The binder covers a mostly helical surface on the RNA-binding protein KhpA. Valine, isoleucine and alanine form a nonpolar patch there, with a tyrosine and a histidine along one side and an arginine-bearing polar edge along another.

Target sequence: MGRAGAVLKYIVEHIVDDPSQISIGATTDDRGPVLLLSVAEEDRGKVIGRQGRIVQAIRTVVKAATVGTGERVSVEIVD

Starting design, a 71-residue minibinder: PKLIRSILRLLLRFLPGNEELAKSAATEFFYNYMADELGEEGDDPEVQERIRRMAEREVSKIMEEVLRELQ

This is the structural model for those sequences.
Amino acid sequence: MGRAGAVLKYIVEHIVDDPSQISIGATTDDRGPVLLLSVAEEDRGKVIGRQGRIVQAIRTVVKAATVGTGERVSVEIVD
Amino acid sequence: PKLIRSILRLLLRFLPGNEELAKSAATEFFYNYMADELGEEGDDPEVQERIRRMAEREVSKIMEEVLRELQ
Repeated sequence: MGRAGAVLKYIVEHIVDDPSQISIGATTDDRGPVLLLSVAEEDRGKVIGRQGRIVQAIRTVVKAATVGTGERVSVEIVD
Repeated sequence: PKLIRSILRLLLRFLPGNEELAKSAATEFFYNYMADELGEEGDDPEVQERIRRMAEREVSKIMEEVLRELQ
């Protein structure tokens, strides 16, 4: 799990009520690597936030953490 | 603020020599986190401006503390 995955996991662990259901998968699309985040159903709203504020904030931190890598890593929330 | 301190430590580990980017990213995160906690009140531009200024101050303070610890 790369730098982006470590940052994502760390942030989400501190947001959710049930960290044991955090799952981070990885795939690649035509834009580059994609991290697939899954959390307990009860925690999805906490990770997304009102108007998507929290997931946007998470993406900002992940983007910053990966600046030196040259990769554009996307984060998507899945079931 | 424990989360913000930990985010800053992590970013500074990954971005040595780019303290401004680490500070900016942590500030944006803290701002959005606080705005989300306020619900509808966090949608008011005056409240958002106040939160942003507070986030900037708090993150700057925490960053100075973290940088001292990393010596």

The binder's first helix lies across target V7, Y10, I11 and H14 and reaches V61. Its second helix follows the target helix carrying R53, A57, V61 and A64, and the loop that comes next meets target R50. All structures and binding changes here are computed predictions, unconfirmed by measurement. Each variant is made from the best design so far, called the working design, and compared with it.

With F30H and G42A, the predicted association with the target improves. Binder position 30, in the second helix, makes no lasting target contact as either residue, and loop position 42 only grazes target R53 before and after. Binder G39 even loses its backbone hydrogen bond to target R50, and binder D43 its salt bridge to target R53. The contacts do not explain the gain, and neither mutation can be credited alone. Both enter the working design.

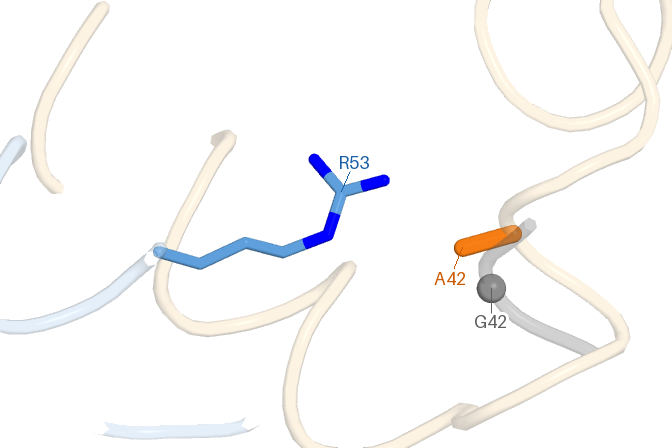
G42A beside target R53, with the old side chain gray, the new one orange and target residues blue, as in all close-ups. Only one of the repeated predictions is pictured each time, with dashes for its possible hydrogen bonds; a bond that most other predictions lack is treated as absent in the text.

L10Y and E28V on the binder: predicted binding goes down. In the first helix, the new tyrosine keeps the leucine's contact with target Y10 and also reaches V7. In the second, valine rests against target T60 as glutamate did. These contacts reveal neither the cause nor which mutation is responsible.

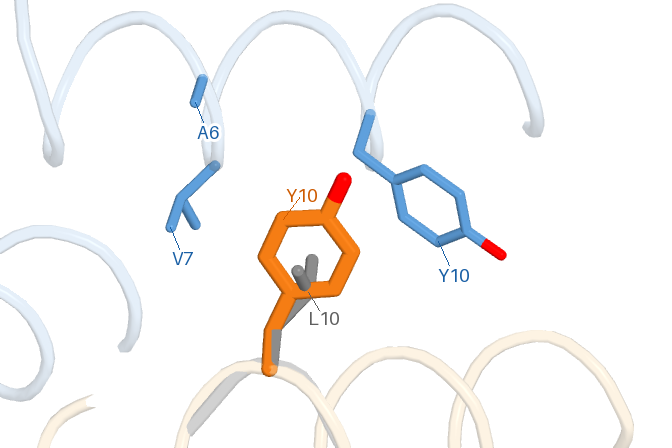
Binder L10Y with target A6, V7 and Y10.

Introducing L15R lowers the binder's predicted affinity. This leucine, in the loop after the first helix, brushes target A64, A65 and V67. Arginine stays just as loosely engaged while extending to target G68. It may be costly to place a charge beside nonpolar residues without a salt bridge to compensate.

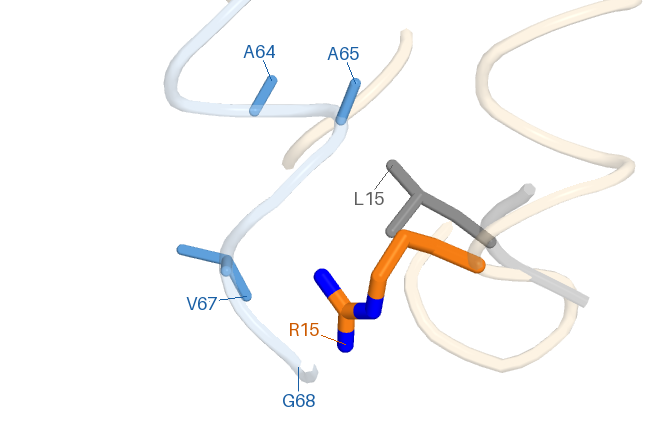
L15R near target A64, A65, V67 and G68.

With L15K and D43P, the modelled association deteriorates sharply. Lysine lies against target V67 and hydrogen-bonds to its backbone. In the binder's later loop, however, proline gives up the aspartate's salt bridge to target R50 and hydrogen bond to Q51. That loss is a plausible cause, though the lysine may also contribute.

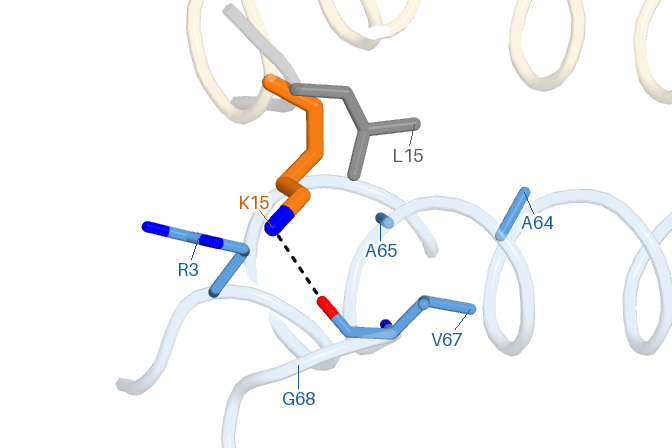
L15K with target R3, A64, A65, V67 and G68.

F14D on the binder: computed binding falls. The first-helix phenylalanine leans on target R3 and V7. Aspartate forms a salt bridge with that arginine but leaves the valine, and binder L10 loses contact with target Y10. A charge pair exposed to water often yields little, and here it apparently cannot replace nonpolar contact.

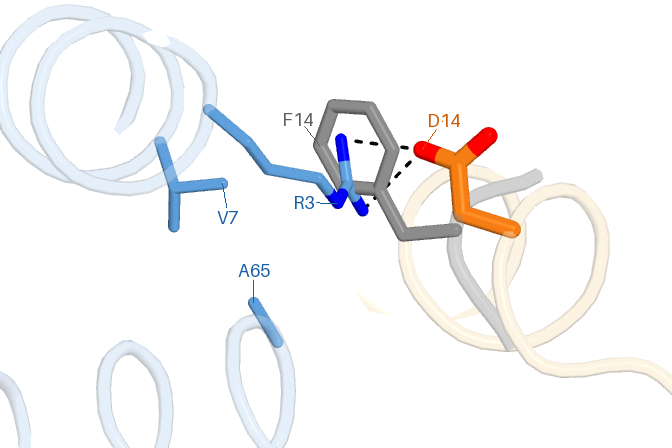
F14D with target R3, V7 and A65.

Introducing L15M and D36K greatly lowers predicted affinity. Methionine settles against target A64, which leucine only skimmed. In the second helix, lysine keeps the aspartate's contact with target I54 but loses its contact with R53 and its hydrogen bond to the R50 backbone. A positive charge among these arginines is probably unfavorable, although the pair of mutations leaves this unproven.

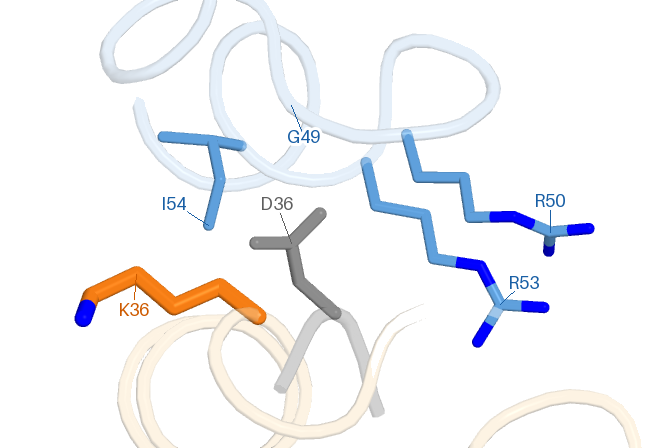
D36K with target G49, R50, R53 and I54.

With L3R, the association is predicted to weaken. In the first helix, leucine's packing against target H14 gives way to a hydrogen bond to that residue's backbone. Binder S6 gains contact with the same histidine but loses its hydrogen bond to target Y10, and binder I7 parts from target I11. The new bond seems a poor trade for the packing.

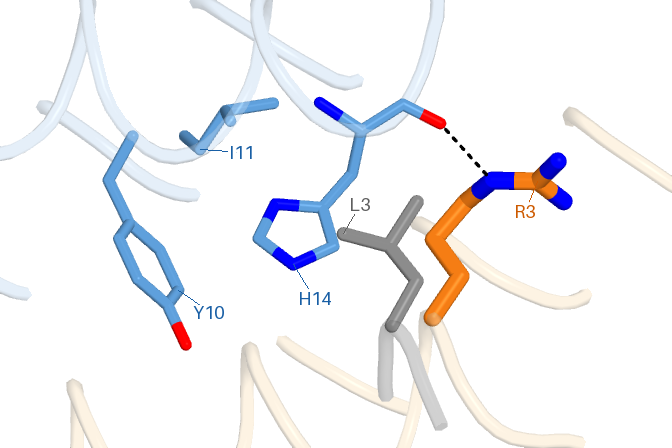
L3R with target Y10, I11 and H14.

F29S and D43P on the binder: expected binding drops. From the second helix, phenylalanine spans target I11, A57, I58 and V61, whereas the small, polar serine reaches only A57. Proline again removes the links to target R50 and Q51. Either an underfilled nonpolar patch or the lost polar contacts could account for the decline.

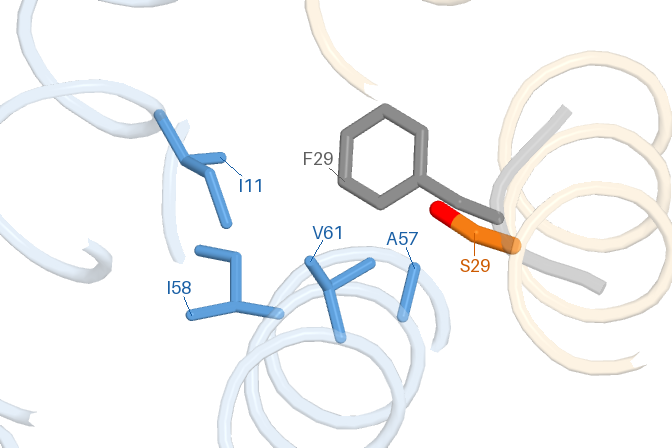
F29S with target I11, A57, I58 and V61.

Introducing L11H cuts predicted affinity steeply. This first-helix leucine sits on target V61, A64 and A65. Histidine keeps those neighbors and adds a hydrogen bond to the V61 backbone, while binder I7 loses touch with that valine. Burying a polar ring on so nonpolar a surface likely costs more than the bond returns.

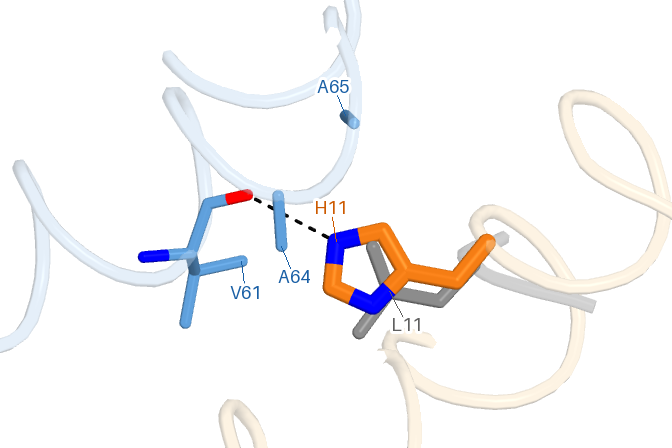
L11H with target V61, A64 and A65.

With N32L, the computed association improves. The second-helix asparagine touches target R53 and A57, and leucine extends this contact to Q56. The backbone of binder A42 also gains a hydrogen bond to target R53. Arginine and glutamine have hydrocarbon stems beneath their polar tips, which may be why leucine suits this spot. N32L joins the working design.

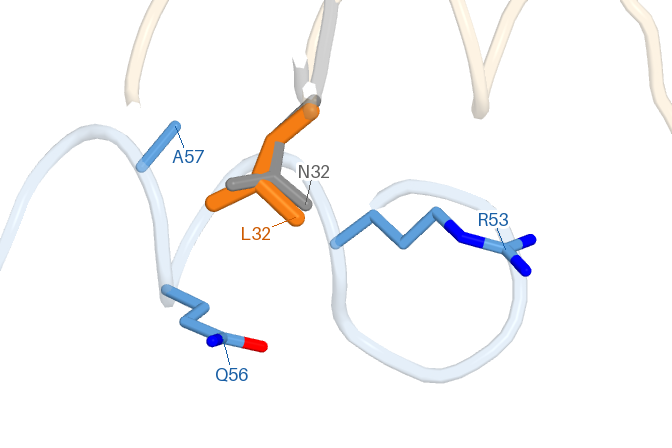
N32L with target R53, Q56 and A57.

S6T and F29L on the binder: predicted binding goes far down. In the first helix, threonine preserves serine's contact and hydrogen bond with target Y10. Leucine 29 holds target I11 and V61 but no longer reaches A57 or I58. Among other shifts, binder I7 and L11 both lose target V61. The missing ring is the likelier cause, but its effect is not isolated.

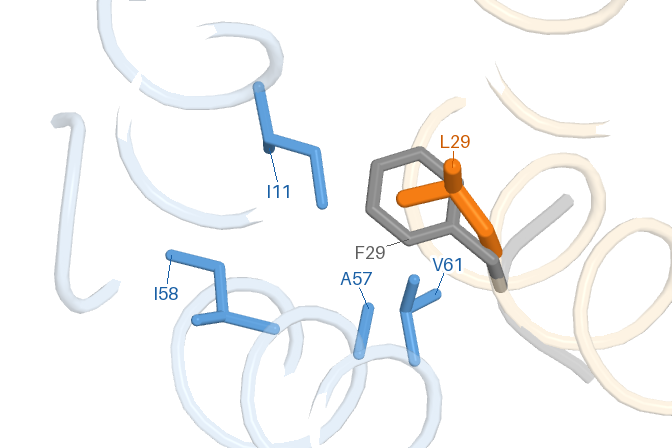
F29L with target I11, A57, I58 and V61.

Introducing L15Q and F29L strongly reduces modelled affinity. Glutamine exchanges a faint contact with target A64 for contact with V67 and a hydrogen bond to its backbone. Of the phenylalanine's partners, leucine 29 retains only target V61. Every variant that shrinks F29 fares worse, suggesting that its bulk matters, though each carries another mutation.

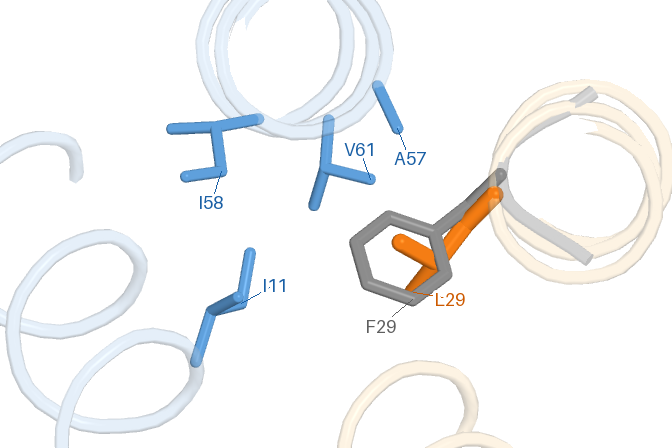
F29L in this variant, with target I11, A57, I58 and V61.

With E40P, the predicted association holds about level. Glutamate and proline both merely graze target R50 from the binder's loop, so there may be little interaction to lose. The working design keeps E40.

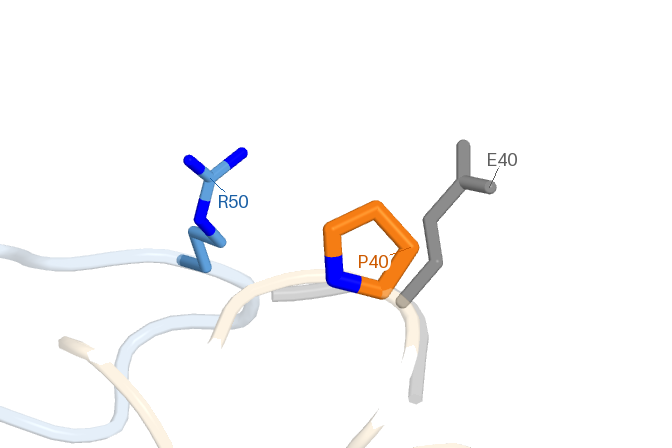
E40P beside target R50.

I7R and L21F on the binder: computed binding falls sharply. Beforehand, I7 in the first helix meets target I11 and V61, and L21 in the second meets target A64 and V67. The variant cannot be placed reliably on the target, so its contacts are unknown. A buried charge at 7 or crowding at 21 could be responsible.

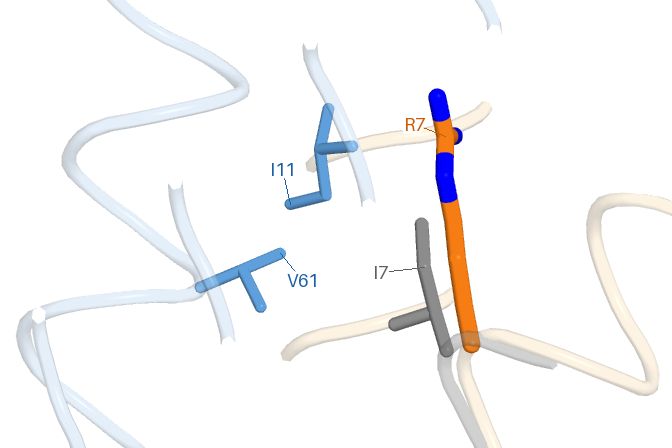
I7R with target I11 and V61, the variant overlaid on the earlier design's pose.

Introducing F14L raises predicted affinity. Leucine stays against target R3 and gives up V7, which binder L10 now contacts. Binder S6 loses its hydrogen bond to target Y10, and binder L11 and F29 lose target A64 and I58, respectively, so the contacts do not readily explain the gain. Taken with F14D, the result suggests that a smaller residue works here if it stays nonpolar. F14L is carried forward.

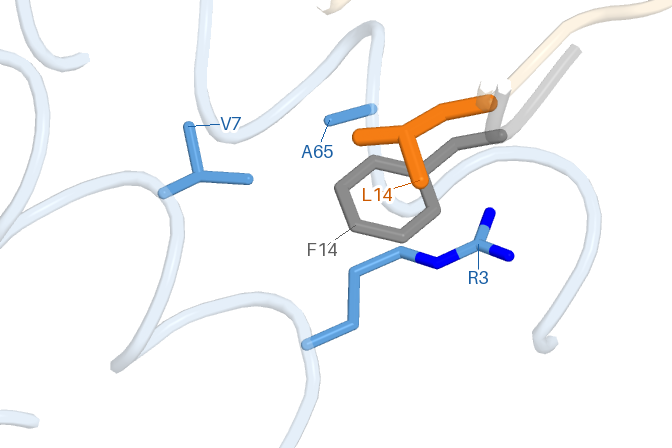
F14L with target R3, V7 and A65.

With L32A, the modelled association deteriorates greatly. Alanine still touches target R53 but loses Q56 and A57. Together with N32L, this suggests that the position needs reach as well as nonpolar character.

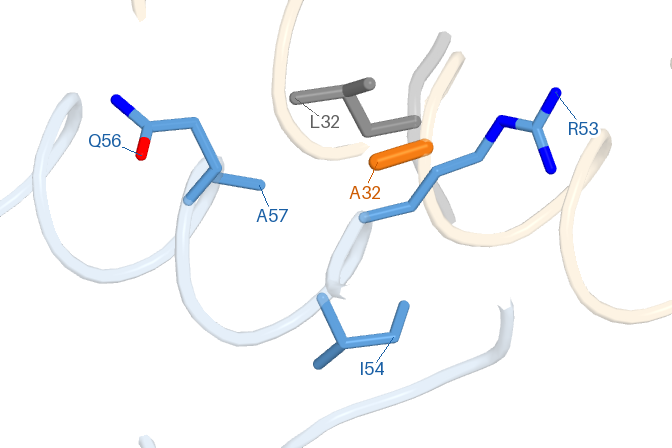
L32A with target R53, I54, Q56 and A57.

L3M on the binder: predicted binding stays about flat. Methionine rests on target H14 as leucine does, so a flexible nonpolar side chain seems tolerated where arginine is not. The working design keeps L3.

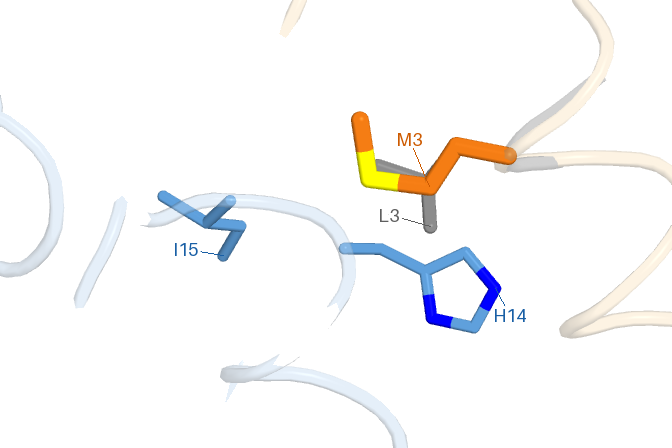
L3M with target H14 and I15.

The best design overall carries F14L, F30H, N32L and G42A. It is predicted to bind far better than the starting design, and its interface is modelled with confidence.

Final sequence: PKLIRSILRLLLRLLPGNEELAKSAATEFHYLYMADELGEEADDPEVQERIRRMAEREVSKIMEEVLRELQ

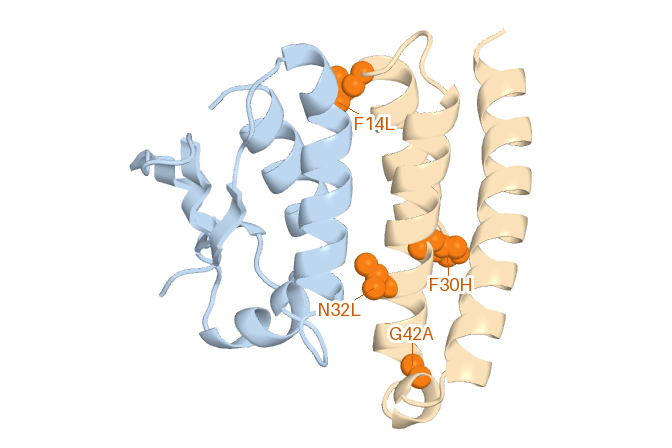
The final complex, with the target pale blue, the binder pale orange and side chains that differ from the start as orange spheres.

The predictions favor a binder that covers KhpA's nonpolar patch with nonpolar side chains. Binder I7, L11 and F29 gather around target V61, with leucine preferred to histidine at 11 and a large aromatic ring probably preferred at 29. Around this center, they favor leucine at 32 against target R53, Q56 and A57, leucine at 14 beside target R3, and leucine or methionine at 3 on target H14. Near target R50 they appear to favor keeping the binder's acidic D36 and D43, although that evidence comes only from paired mutations.

They argue against charged replacements such as L3R, F14D and L15R, and against shortening position 32 to alanine. On this surface, a new hydrogen bond or salt bridge generally does not repay the loss of a well-placed nonpolar side chain.